Client: The target is a fimbrial protein from Erwinia.

Target sequence: MYRYIYFPAPEPIYRLYTEEFVVPVPVECRINNGTLINVPFGNVDSSLLTSSASTSPYHVERALSYKCNTSLSQDIKVVLAAAPAGFSDAVKTSNKDIGVVMLYKNQPVPPNGSYATTLVNGTGSDAVSFSVVKRGGTSPATGPFTGSGTLIISSL

Starting minibinder: GPPPDADVTEEELQRLFDRLQELAREKGRDDEINLALFFSSGPDGDKAAMRAKLQEMIAELEAAQ

Backbone model:
Amino acid sequence: MYRYIYFPAPEPIYRLYTEEFVVPVPVECRINNGTLINVPFGNVDSSLLTSSASTSPYHVERALSYKCNTSLSQDIKVVLAAAPAGFSDAVKTSNKDIGVVMLYKNQPVPPNGSYATTLVNGTGSDAVSFSVVKRGGTSPATGPFTGSGTLIISSL
Amino acid sequence: GPPPDADVTEEELQRLFDRLQELAREKGRDDEINLALFFSSGPDGDKAAMRAKLQEMIAELEAAQ
């Protein structure tokens, strides 16, 4: 909210007064050029699953590229927005005893958790990975499963 | 009823995701969605499941007001 503009001299209005006028263009970001990421794990043998992402034989890596409509360099968070499976820091799937863990630098990112990274001149890149896990102490049902989540770039 | 599975294209999925992103931005920056992730067993993705999930996300966001 700002006061009246007043200029008693013939000079042009040289700059607007002020508190709302250092308004950047709204920052819009894309990951992987605004595409979806499909993560098929192949035929998953549920008898080979463990409750730990580090021992899972089903592991897929994906590259992430970040691009925002800014030239600023800054620290950001990337939030994994997903329904939790309720075990192993995993994302929920259609099979109640199977989950998918996202990892950043080999550390689990729990559902609704995040990792920190950096934009340099409005761009950045990372690798993430995904491992299939089971609820400990179960023999999950066989058959296909699906799951989903989203990534959200947030300022710190 | 839902559209036939044979009609699901990557262009339709991209349009749904673009709509989801626009709606999330309208609700606030904390709801802005920058990437959609789809996990599946089997060798390929399931475009019908992707469409259904994107439509569900849009409906939930619209209902949240």

Consultant: Every structure here, and every verdict on whether binding rises, falls or holds, is computed rather than measured.

Client: What happens with L to D at position 54 and M to L at position 57 of the binder?

Consultant: Both sit in helix 3, grazing target L36 and T150 respectively. The mutant is a much poorer predicted binder, with no reliable bound structure. Such faint contacts explain little, though aspartate may destabilize the helix.

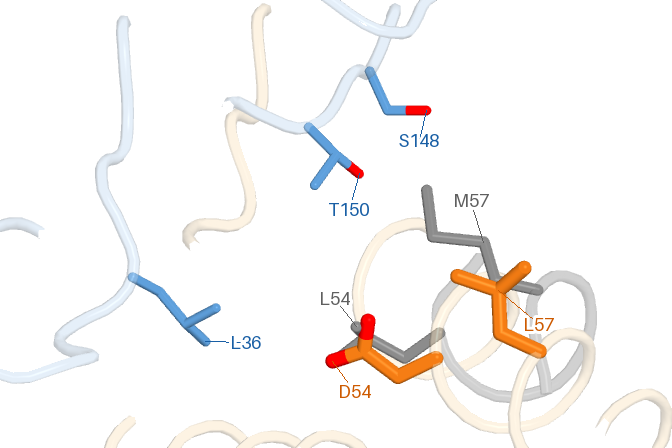
Changes L to D at position 54 and M to L at position 57, with old side chains gray, new ones orange and target L36, S148 and T150 blue. The close-ups each come from a single predicted structure, whose polar contacts are dashed; the text follows the consensus of the predictions, so the two can differ.

Client: And L to D at position 35 with F to H at position 39?

Consultant: In the binder's strand, L35 contacts target I31, I37 and L151, while F39 nestles among target V39, F41, V91, V100 and F130. Predicted affinity is far lower. No convincing complex emerges, probably because polar groups are costly to bury in these greasy sites.

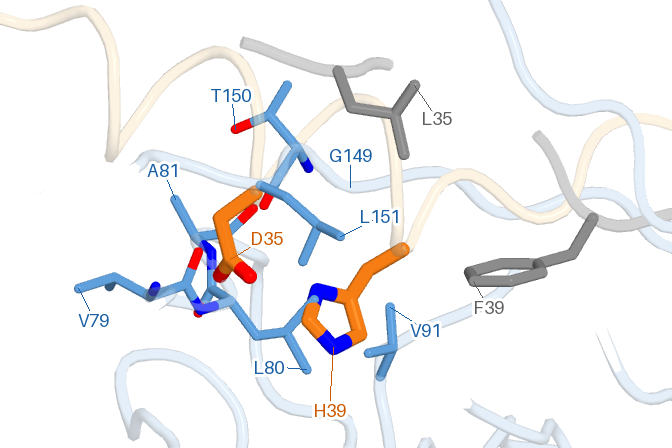
Changes L to D at position 35 and F to H at position 39, overlaid on the earlier pose near target L80, V91 and L151.

Client: How about Q to R at position 14 and A to V at position 36?

Consultant: Q14, in helix 1, hydrogen-bonds to the backbone of target G34, and strand residue A36 pairs with the backbone of target I37. This is expected to hurt. Valine gains contact with target T35 and L36, but arginine loses the hydrogen bond, which may outweigh that gain.

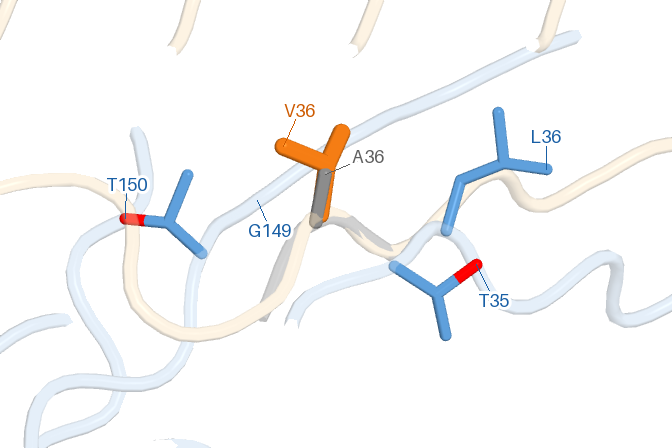
The change A to V at position 36, beside target T35, L36 and T150.

Client: Take F to I at position 38, S to A at position 40 and K to P at position 53.

Consultant: F38 and S40 pair with the target's backbone around V39. F38 also touches target L36 and S148, and K53 meets S148 from helix 3. The result is a far poorer predicted binder, lacking a dependable pose. A helix-breaking proline is one plausible cause among the three.

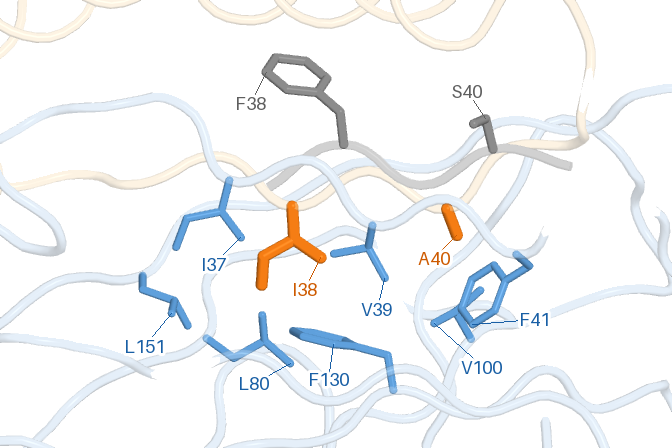
Changes F to I at position 38 and S to A at position 40, with target I37, V39 and F41.

Client: What of N to V at position 34 with F to N at position 38?

Consultant: Loop residue N34 hydrogen-bonds to the backbone of target C29 and I153, and F38 rests against target L36 and S148. Predicted affinity drops sharply. Valine cannot make those bonds, and the new asparagine trades ring packing for a bond to target N38. Uncovering target L36 may be costly.

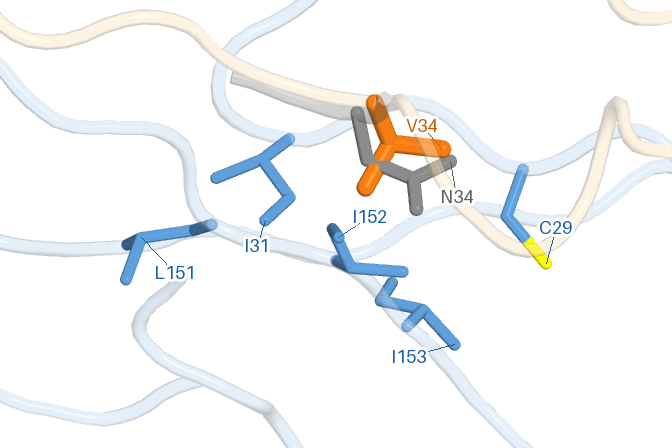
The change N to V at position 34, near target C29, I31 and I153.

Client: Suppose we make N to A at position 34 and A to F at position 36.

Consultant: N34 has those same bonds, while A36 offers only backbone pairing. This mutant is a better predicted binder and becomes the working design. A34 pairs with the backbone of target I31 and L151, and F36 takes over target L36 and S148 from binder F38. The ring may cover that surface better, and asparagine's bonds appear dispensable.

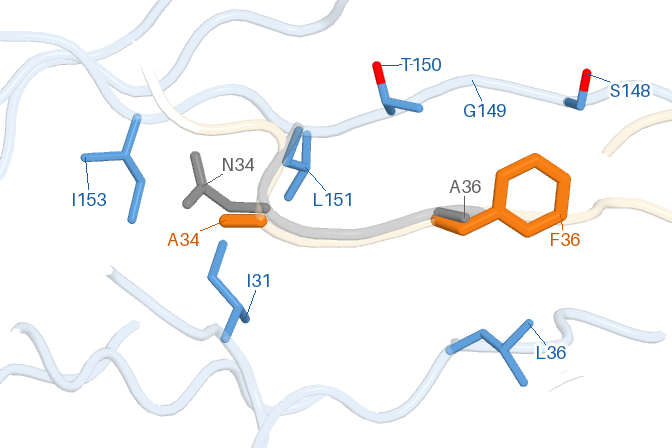
Changes N to A at position 34 and A to F at position 36, with target I31, L36, S148 and L151.

Client: Then E to M at position 32 and L to E at position 54?

Consultant: E32, in helix 2, now touches target E28 and bonds to the backbone of target C29 and I153, whereas L54 skims target L36. The pair is expected to hurt badly. Methionine reaches only target V27, and E54 remains marginal. Lost hydrogen bonds or a charge disturbing the binder's core could be responsible.

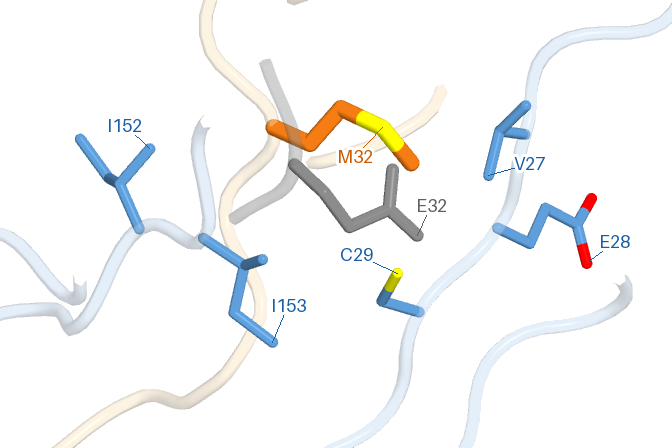
The change E to M at position 32, near target V27, E28, C29 and I153.

Client: What about A to G at position 34, L to M at position 35 and K to R at position 53?

Consultant: A34 touches target I31 and I153, L35 lies against target I31, I37 and L151, and K53 meets target S148. Predicted affinity is higher, so all three enter the working design. Glycine makes little contact, but methionine extends to target G34, T35 and L36, and arginine hydrogen-bonds to S148. Binder Q14 and I33 also gain bonds, to target L36 and T150. The benefit may be shared.

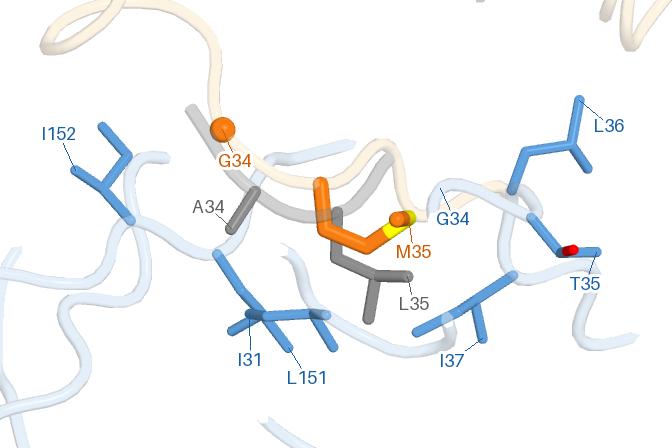
Changes A to G at position 34 and L to M at position 35, with target I31, L36, I37 and L151.

Client: Consider Q to R at position 14, F to Y at position 39 and S to N at position 41.

Consultant: Q14 bonds to the backbone of target G34 and L36, F39 fills its pocket, and loop residue S41 touches target V44 and bonds to target F145. This is a much poorer predicted binder, with no trustworthy placement. Tyrosine's hydroxyl may suit the nonpolar pocket badly, though arginine also featured in an earlier loss.

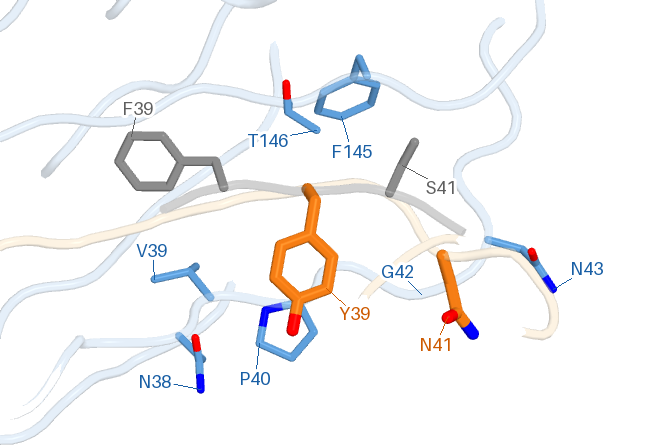
Changes F to Y at position 39 and S to N at position 41, near target V39, G42 and F145.

Client: And I to V at position 33, S to N at position 40 and S to D at position 41?

Consultant: I33, in helix 2, bonds through its backbone to target T150, S40 pairs with target V39 and F41, and S41 with target F145. Predicted affinity is much lower. N40 adds a bond to target N38 and D41 reaches target P144, but V33 loses steady contact, and backbone pairing with target G42 and F145 disappears. The end of the strand seems to loosen.

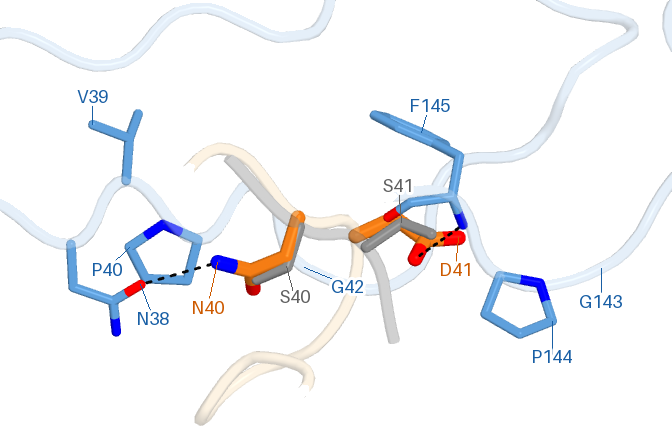
Changes S to N at position 40 and S to D at position 41, with target N38, P144 and F145.

Client: How does F to A at position 36 fare with S to Y at position 41?

Consultant: F36 covers target L36 and S148, and S41 sits by target V44 and F145. The combination is expected to hurt. Tyrosine adds contacts with target N43, G143 and P144, while alanine keeps only backbone pairing. Binder F38 fills in, perhaps less effectively than the missing ring.

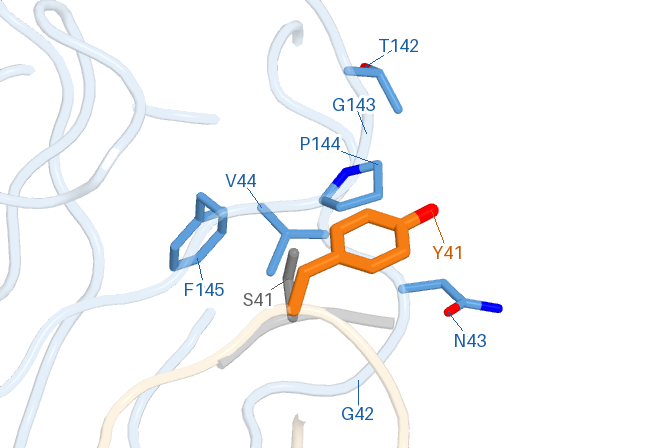
The change S to Y at position 41, beside target N43, V44, P144 and F145.

Client: What about Q to E at position 14 and M to L at position 35?

Consultant: Q14 bonds to target G34 and L36, and M35 spans target I31 and G34 through I37. Predicted affinity falls steeply. Glutamate makes no lasting contact, and leucine withdraws from target G34 through L36. Leucine served in earlier designs, so I suspect glutamate, which cannot donate hydrogen bonds as glutamine does.

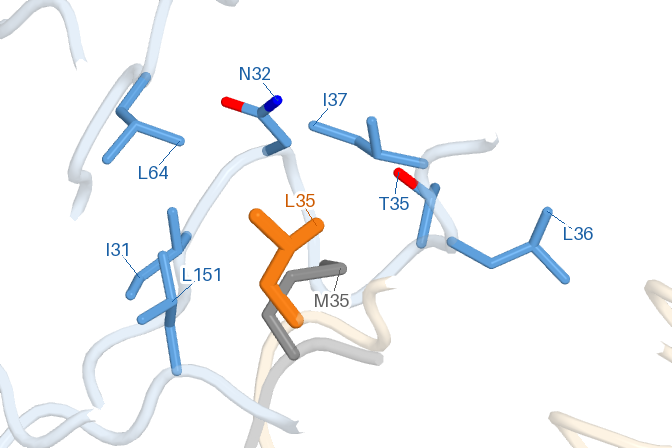
The change M to L at position 35, among target I31, I37 and L151.

Client: Say we make F to L at position 36 and F to L at position 39.

Consultant: F36 lies on target L36 and S148, and F39 occupies the pocket around target V91 and F130. The mutant is a poorer predicted binder. Binder L36 retains just its backbone pairing, and L39 stays in the pocket but loses target F41 and S148. Leucine is probably too small at one or both sites.

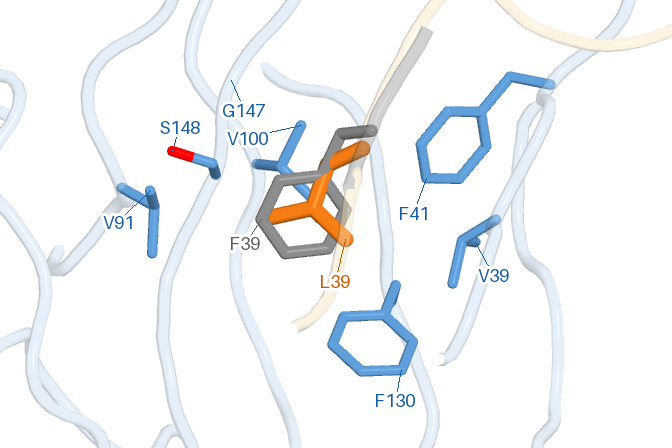
The change F to L at position 39, with target F41, V91, V100 and F130.

Client: And M to I at position 35 with S to V at position 41?

Consultant: M35 contacts target I31 and G34 through I37, and S41 hydrogen-bonds to the backbone of target F145. These are expected to help, and both join the working design. Isoleucine keeps methionine's contacts and adds packing against target L151. Valine gives up serine's bonds but touches target V44, P144 and F145. Better nonpolar packing at either site could explain it.

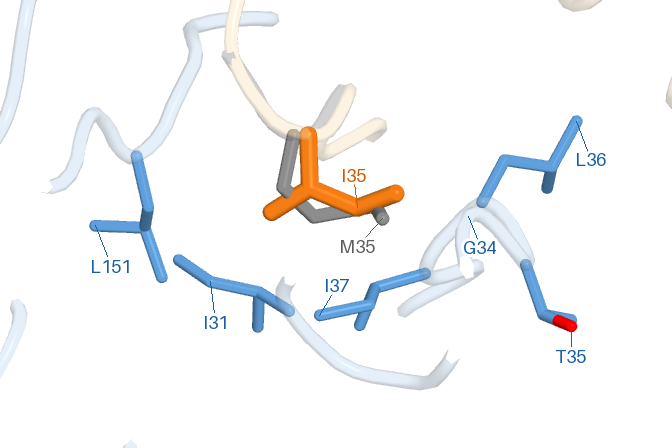
The change M to I at position 35, among target I31, L36, I37 and L151.

Client: What happens with L to A at position 37 and M to E at position 50?

Consultant: Strand residue L37 nestles against target I37, F130, G149 and L151, and M50, in helix 3, touches target L36 and N38. Predicted affinity is far lower, and no credible complex forms. Alanine likely leaves a cavity, while glutamate would put a charge beside the target's leucine.

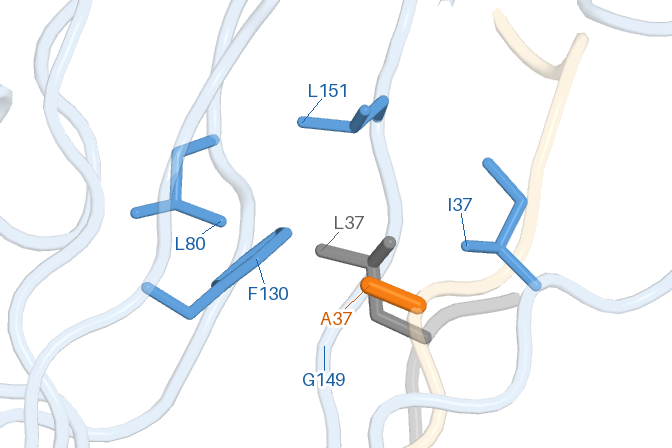
The change L to A at position 37, with target I37, F130 and L151.

Client: How about Q to R at position 21, I to M at position 35 and F to A at position 36?

Consultant: Q21, in helix 1, brushes target R30 and G34, I35 fills the site between target I31 and L151, and F36 covers target L36 and S148. This is expected to hurt greatly, and the pose is unresolved. Methionine and alanine each appeared in earlier working designs, so their combination, or arginine near target R30, may be at fault.

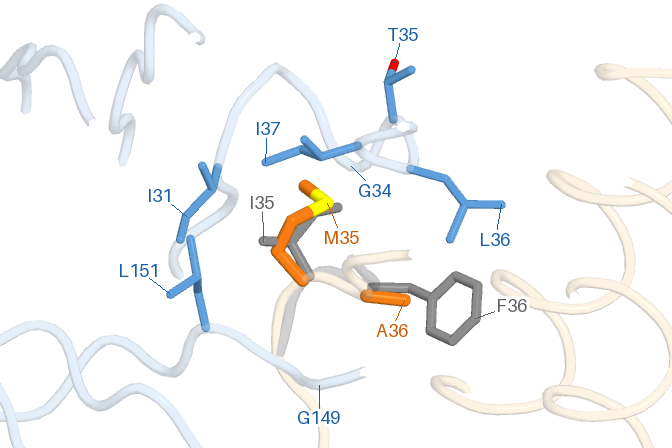
Changes I to M at position 35 and F to A at position 36, near target I31, L36 and L151.

Client: Which design comes out best, and what does this target want?

Consultant: The best carries G34, I35, F36, V41 and R53. It is a far better predicted binder than the start, with a confidently modelled interface.

Final sequence: GPPPDADVTEEELQRLFDRLQELAREKGRDDEIGIFLFFSVGPDGDKAAMRARLQEMIAELEAAQ

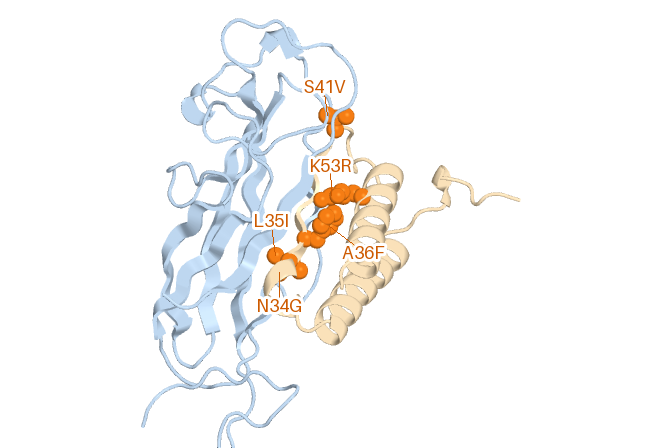
The final complex, with the target pale blue, the binder pale orange and side chains that differ from the start as orange spheres.

Consultant: The predictions favor a binder strand that pairs with target I37 to F41 on one side and G147 to L151 on the other, pointing nonpolar side chains into the groove between them. That means isoleucine at binder position 35, leucine at 37 and phenylalanine at 39. They also favor phenylalanine at 36 and 38, a small residue at 34, valine at 41 and methionine at 50, with Q14 and R53 supplying hydrogen bonds.

They disfavor polar or smaller side chains in the groove, charge at 14, acids at 50 or 54, and proline in helix 3. Since changes always came in groups, each single-position preference remains an inference.